Designing a minibinder against a bacterial pleckstrin homology domain

A tryptophan on a short helix, with leucines and a phenylalanine nearby, is the most distinctive residue of this site. It belongs to a bacterial pleckstrin homology domain-containing protein from the Terrabacteria group.

Target sequence: MNKVFIDTARRVLVVEPRGLDKLWGFVRRIEVPLDQIRGATHDPGTTEDYKGVRSPGLGIPGHKWVGTWKKDGERHYWNVTGGKTTVVIQTTAPRFQRIHLSVDDPRRIVDMINAAMPRRADRD

Starting binder, 74 residues long: DPEEEVERLFEEFKRIMTKLFAGKLSKKEKIKLTEEALTLVERMAERDPEFREALAEFRAMFESGALFKLFDNQ

Computed backbone of the complex, before any changes:
Amino acid sequence: MNKVFIDTARRVLVVEPRGLDKLWGFVRRIEVPLDQIRGATHDPGTTEDYKGVRSPGLGIPGHKWVGTWKKDGERHYWNVTGGKTTVVIQTTAPRFQRIHLSVDDPRRIVDMINAAMPRRADRD
Amino acid sequence: DPEEEVERLFEEFKRIMTKLFAGKLSKKEKIKLTEEALTLVERMAERDPEFREALAEFRAMFESGALFKLFDNQ
């Protein structure tokens, strides 16, 4: 099972692909500093969008996308099966500006991420 | 350094899988490289527990022939 959690001591969002997805996408782990997160949304329709140019990784038509896509000068991580549970995380991080994940409870994950982000007042 | 060795194995795994996904290999070459890929996952799992689930799944796909079907359909 993919792990998505906040490491509060280090102030980072951690995405750790499960099992085979580490191998399929060539990504062992993604860490995004919380101050580099712009937001998270539940977006089941995003799988219908053009994803850009695929770097090496798994793309089975209609079902599963795991790996890195390049679009509009950005690097986008995909780890999505189906589409109904897809969360999209937007970042200013240099490694991945957008992260697409299938998760078990999209609302909970979105709320967790958005609650962990530095608020405007915290940044000041 | 154990973490450096896992990283080297992971990079070699990426190199081999990139060739397999490119789909320009003979059947004999696909078999050879797929066996090499499995060996690399085994070596990573010996050194880092985080790869044990990956190994179990990859090996199962190798043994069932599912990996070869996946590479042929890319």

None of these binders has been made or tested, so every structure and binding effect is a computed prediction.

At the start, the binder's helices gather around the target's Leu20, Leu23, Trp24 and Phe26, while its acidic side chains pair with target Arg28. Each variant is built on the best design so far, called the parent, and compared with it. Residues belong to the binder unless marked as the target's.

1. How, do M61F and Q74N together change predicted binding? Result: They erode it. In helix 3, Phe61 rests on target Trp24 as methionine did, and the previously free terminal residue gains a backbone hydrogen bond to target Arg54. Among other shifts, Met17 leaves target Trp24 and Asp48 loses its salt bridge to target Arg28. Neither mutation can be blamed alone, and both are dropped.

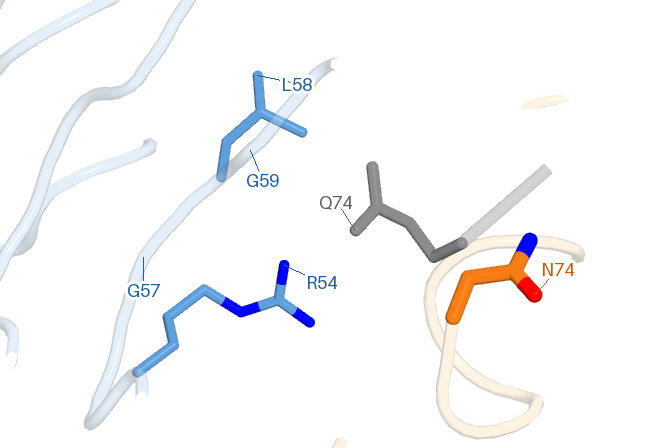
Q74N, with the old side chain in gray, the new one in orange, and target Arg54, Gly57, Leu58 and Gly59 in blue. Here and below, any dashes link polar atoms that lie close in one sampled model; some don't hold up in repeat predictions, and the text doesn't count them.

2. Is it true that Q74G would leave binding unaffected? Result: No, binding is predicted to drop. Neither glutamine nor glycine holds a steady target contact at the chain's end, and Phe10 even gains packing on target Lys22 and Val27. The contacts do not explain the loss. Gln74 stays.

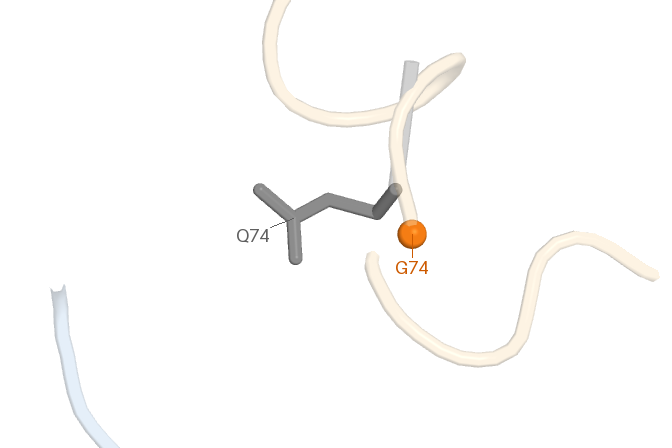
Q74G, with the old binder overlaid on the new pose and no target residue near enough to draw.

3. What verdict would you give S64T? Result: Neutral; predicted binding is flat. Threonine adds a methyl group in helix 3, but neither side chain engages the target. The parent is unchanged.

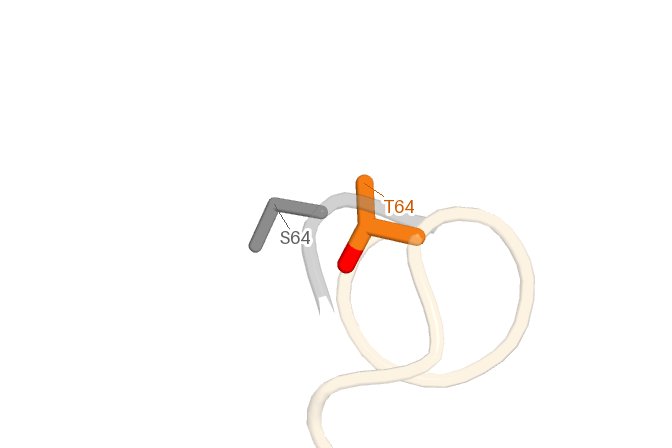
S64T, with no target residue close enough to show.

4. If the E35K variant were made, would it lose its grip? Result: No, its modelled grip stays about the same. This helix 2 position makes no lasting target contact with either charge, which probably explains why the reversal is tolerated. Glu35 is retained.

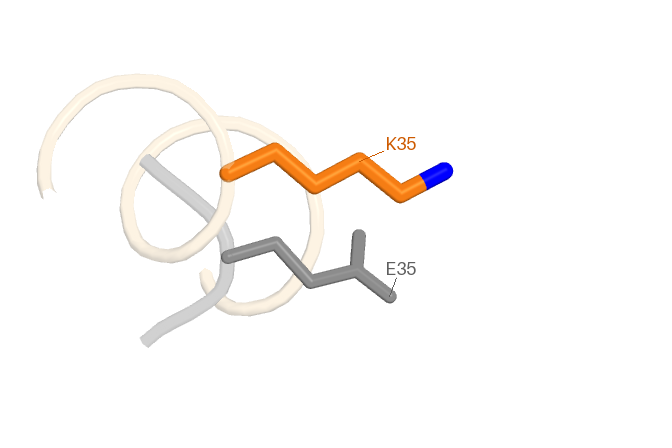
E35K, with no target residue within drawing range.

5. Does F10M compromise recognition of the target? Result: No, recognition is predicted to improve. In helix 1, Phe10 lies against target Phe26 and Arg28. Methionine keeps the contact with target Phe26, while Val6 now meets the arginine. A flexible hydrophobic chain may fit this space more easily than a rigid ring. This variant becomes the parent.

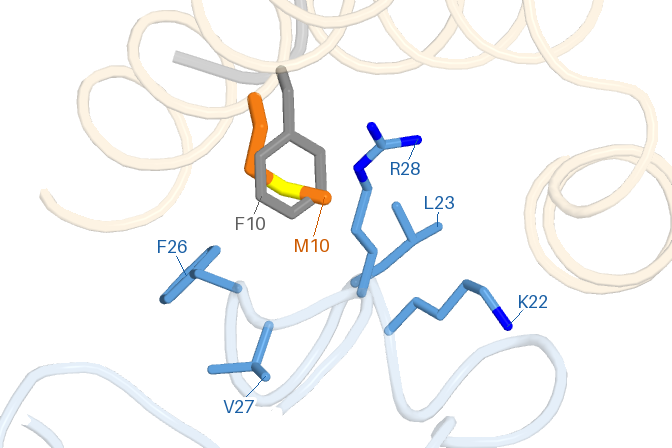
F10M beside target Lys22, Leu23, Phe26, Val27 and Arg28.

6. Does V6Y reduce the binder's affinity? Result: No, computed affinity seems steady. Tyrosine in helix 1 leans on target Arg28 just as valine does, so the larger side chain apparently adds little. Glu50 gains a salt bridge to target Lys22, while Glu53 leaves target Gly19. Val6 stays.

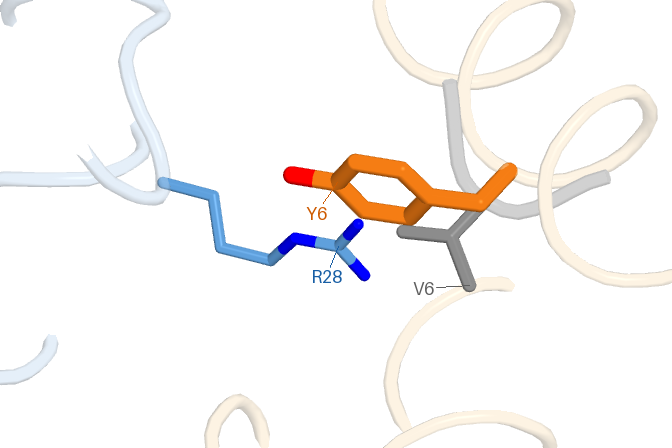
V6Y beside target Arg28.

7. What does F13Y do to binding? Result: It boosts predicted binding. The helix 1 ring still sits against target Leu23 and Phe26, and its new hydroxyl allows a hydrogen bond to the backbone of target Leu23. Adding a polar anchor while keeping the packing is the likely benefit. Elsewhere, Met10 shifts from target Phe26 to target Arg28, Phe21 reaches target Gly57, and Glu57 loses its hydrogen bond to the backbone of target Leu20. F13Y is carried forward.

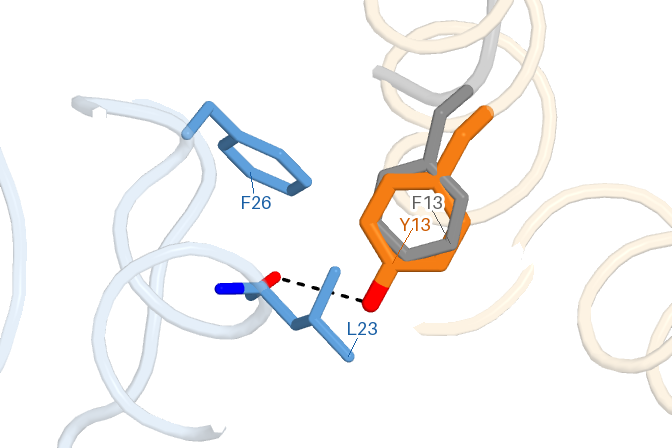
F13Y with target Leu23 and Phe26.

8. Would F21L leave binding unaffected? Result: Yes, essentially so in the prediction. Phe21, in helix 1, rests on target Gly57, whereas leucine only grazes target Phe26, Arg54 and Gly57. Thr18 also parts from target Pro56. These contacts seem to count for little in this parent, which keeps Phe21.

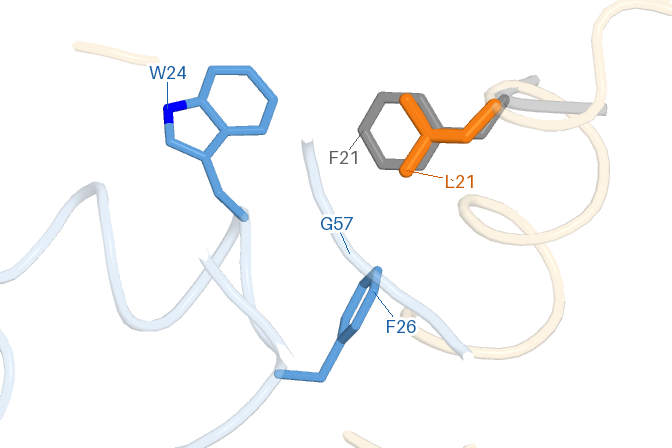
F21L near target Trp24, Phe26 and Gly57.

9. How would you judge K14Y combined with F21I? Result: Unfavourable; predicted binding goes down. In helix 1, Tyr14 keeps lysine's contact with target Phe26 and adds target Pro56, which Thr18 releases. Ile21 merely brushes target Arg54 and Gly57, giving up the ring's packing on that glycine. The two effects cannot be separated, and neither mutation is kept.

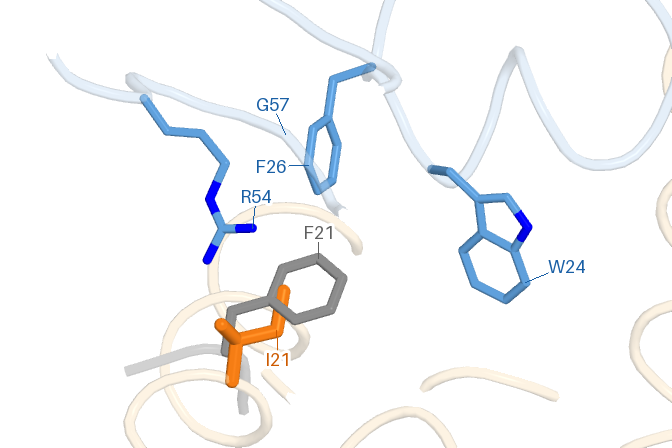
F21I near target Trp24, Phe26, Arg54 and Gly57.

10. Would the F51L variant lose its hold on the target? Result: No, its hold is expected to tighten. In helix 3, Phe51 touches target Lys22, Leu23 and Arg28, and leucine keeps only the lysine and arginine. Meanwhile Met10, Lys14 and Gln74 gain packing on target Phe26, Pro56 and Leu58 respectively, though Thr18 and Phe21 lose contacts. The smaller side chain may let the binder settle differently. F51L joins the parent.

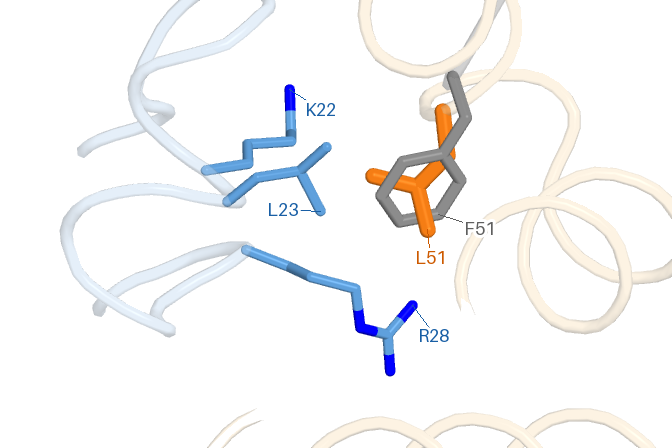
F51L with target Lys22, Leu23 and Arg28.

11. Does E42K compromise recognition? Result: No, predicted recognition is about the same. Neither glutamate nor lysine steadily reaches the target from this spot in helix 2. Glu57 regains its hydrogen bond to the backbone of target Leu20, without evident benefit. The parent stands.

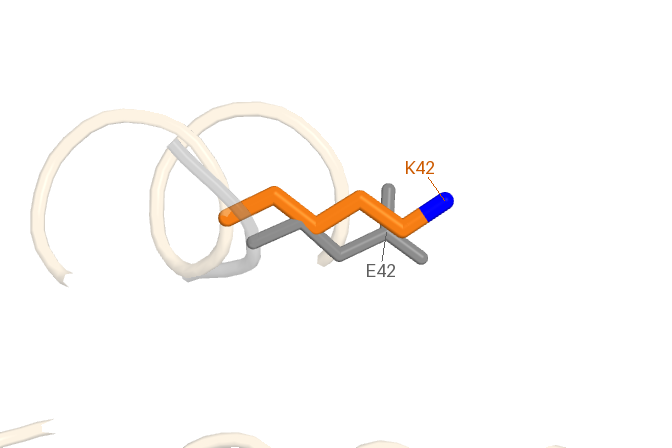
E42K, with no target residue near enough to appear.

12. Do A54V and N73M together reduce affinity? Result: No, computed affinity seems to increase. In helix 3, Val54 keeps alanine's contacts with target Gly19 and Leu23 and adds target Leu20. In helix 4, Met73 reaches target Ile60, where asparagine had no steady partner. Phe21 also settles onto target Phe26 and Gly57. Both mutations extend hydrophobic contact, so either or both could be responsible, and both are carried forward.

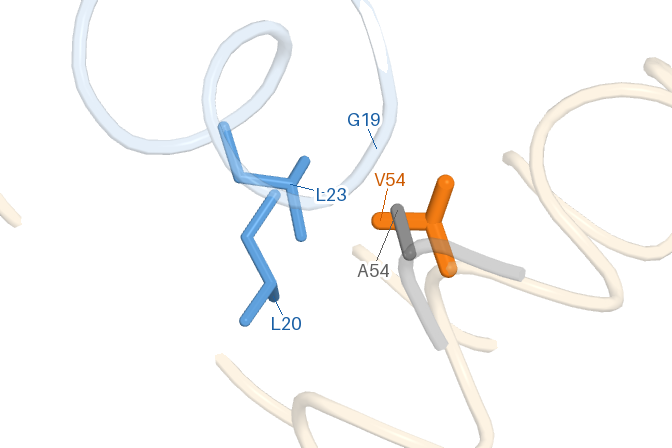
A54V with target Gly19, Leu20 and Leu23.

13. Briefly, how does L70F change binding? Result: It weakens predicted binding. Leu70, in helix 4, spans target Trp24 and Leu58. Phenylalanine lies on target Leu58 and Ile60 instead, and Met73 loses its contact with that isoleucine. The ring may be too bulky to stay beside the tryptophan, displacing a neighbour as it turns away. Leu70 stays.

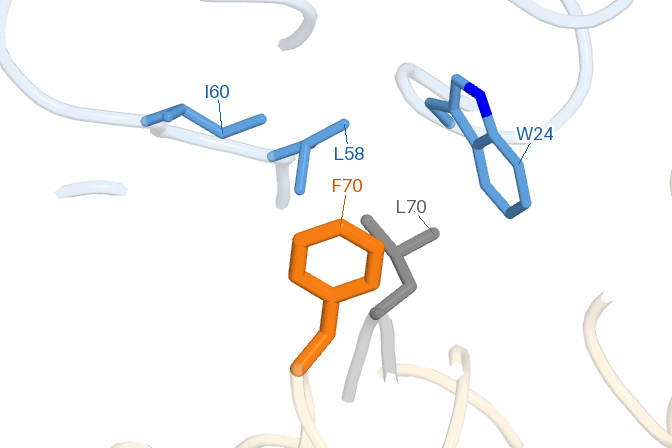
L70F with target Trp24, Leu58 and Ile60.

14. Is it true that F58Q would make no difference to binding? Result: No, predicted binding falls sharply. From helix 3, Phe58 covers target Leu20, Leu23 and Trp24. Glutamine still reaches the leucines but loses the tryptophan. Replacing a broad ring with a polar amide in this oily patch probably accounts for the large cost. The parent keeps Phe58.

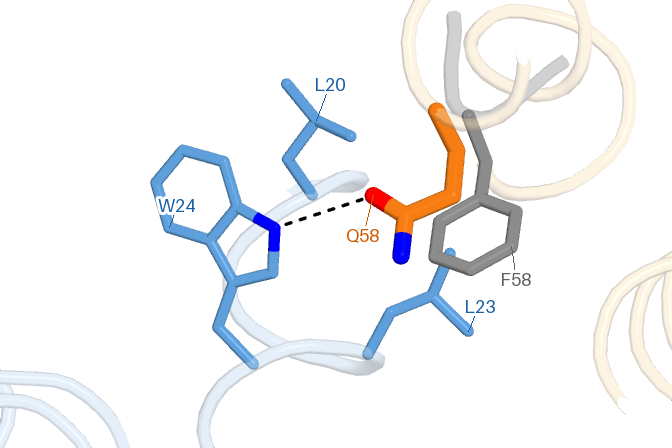
F58Q with target Leu20, Leu23 and Trp24.

15. What is your verdict on L67Y? Result: Strongly unfavourable; modelled binding goes far down. Both side chains touch target Trp24 from helix 4. With tyrosine, however, Met17 loses that tryptophan and Phe21 loses target Phe26 and Gly57. The larger, more polar ring plausibly disrupts the packing around it. Leu67 is retained.

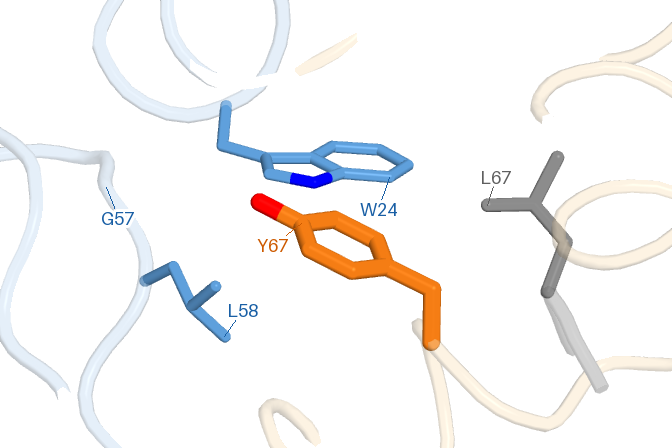
L67Y near target Trp24, Gly57 and Leu58, with the old binder overlaid on the new pose.

16. If L70V were made, would the binder's grip loosen? Result: No, its predicted grip is much the same. Valine gives up target Leu58 but stays on target Trp24. Set beside L70F, this suggests that the tryptophan is the more important partner. The parent is unchanged.

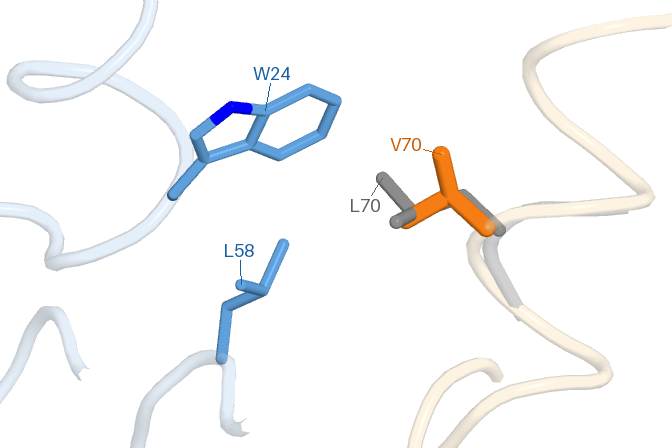
L70V with target Trp24 and Leu58.

17. Does F21L compromise recognition in the present parent? Result: Yes, predicted recognition suffers. Phe21 now lies against target Phe26, Gly57 and Leu58, and leucine only skims the first two. Met17 also loses target Trp24, and Val54 loses target Leu23. The same mutation is neutral in variant 8, probably because the ring has less contact to lose there. Phe21 stays.

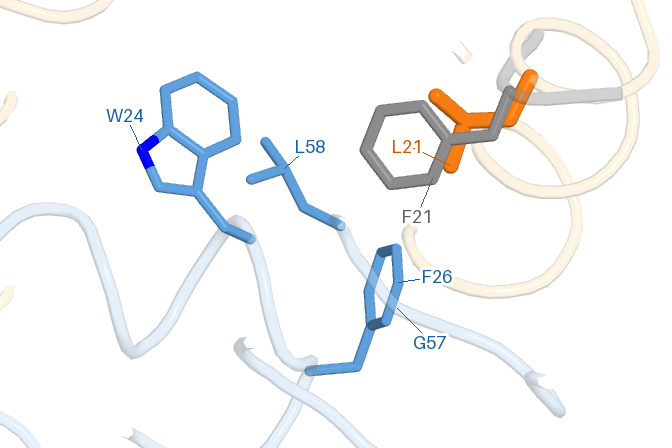
F21L near target Trp24, Phe26, Gly57 and Leu58.

18. Does L70I lower affinity for the target? Result: No, computed affinity appears steady. Like valine, isoleucine keeps target Trp24 and releases target Leu58, while Glu50 gains a salt bridge to target Lys22. A modest aliphatic side chain seems sufficient here. Leu70 remains.

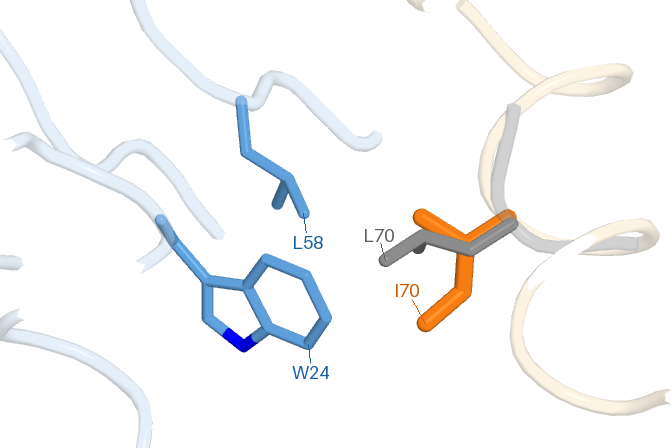
L70I with target Trp24 and Leu58.

The best design overall is variant 12, which carries F10M, F13Y, F51L, A54V and N73M. It is predicted to bind far better than the starting design, and its interface is modelled with confidence.

Final sequence: DPEEEVERLMEEYKRIMTKLFAGKLSKKEKIKLTEEALTLVERMAERDPELREVLAEFRAMFESGALFKLFDMQ

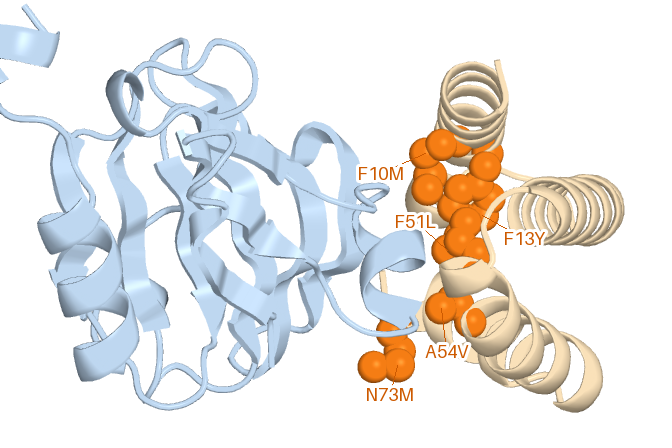
The final complex, with the target in pale blue, the binder in pale orange, and side chains that differ from the start as orange spheres.

So what does this target want from a binder? The predictions favour a close hydrophobic fit around target Trp24, supplied by Met17, Phe58, Met61, Leu67 and Leu70. They prefer phenylalanine at position 58, where it also covers target Leu20 and Leu23, and leucine at 67. Position 70 accepts leucine, valine or isoleucine.

Around that centre, they favour Tyr13, which both packs and hydrogen bonds to the backbone of target Leu23, and the slimmer Met10 and Leu51 over phenylalanines. Phe21 matters once it spans target Phe26, Gly57 and Leu58. Val54 and Met73 are favoured as a pair, extending contact to target Leu20 and Ile60. Glu3, Glu7 and Asp48 form salt bridges with target Arg28, although no variant tests them directly.

The predictions argue against a polar amide at position 58, bulky rings at 67 or 70, and glycine in place of Gln74, which in the final design hydrogen bonds to target Arg54 and the backbone of target Gly59. They offer no reward for the changes tried at 35, 42 and 64, none of which holds a steady contact with the target.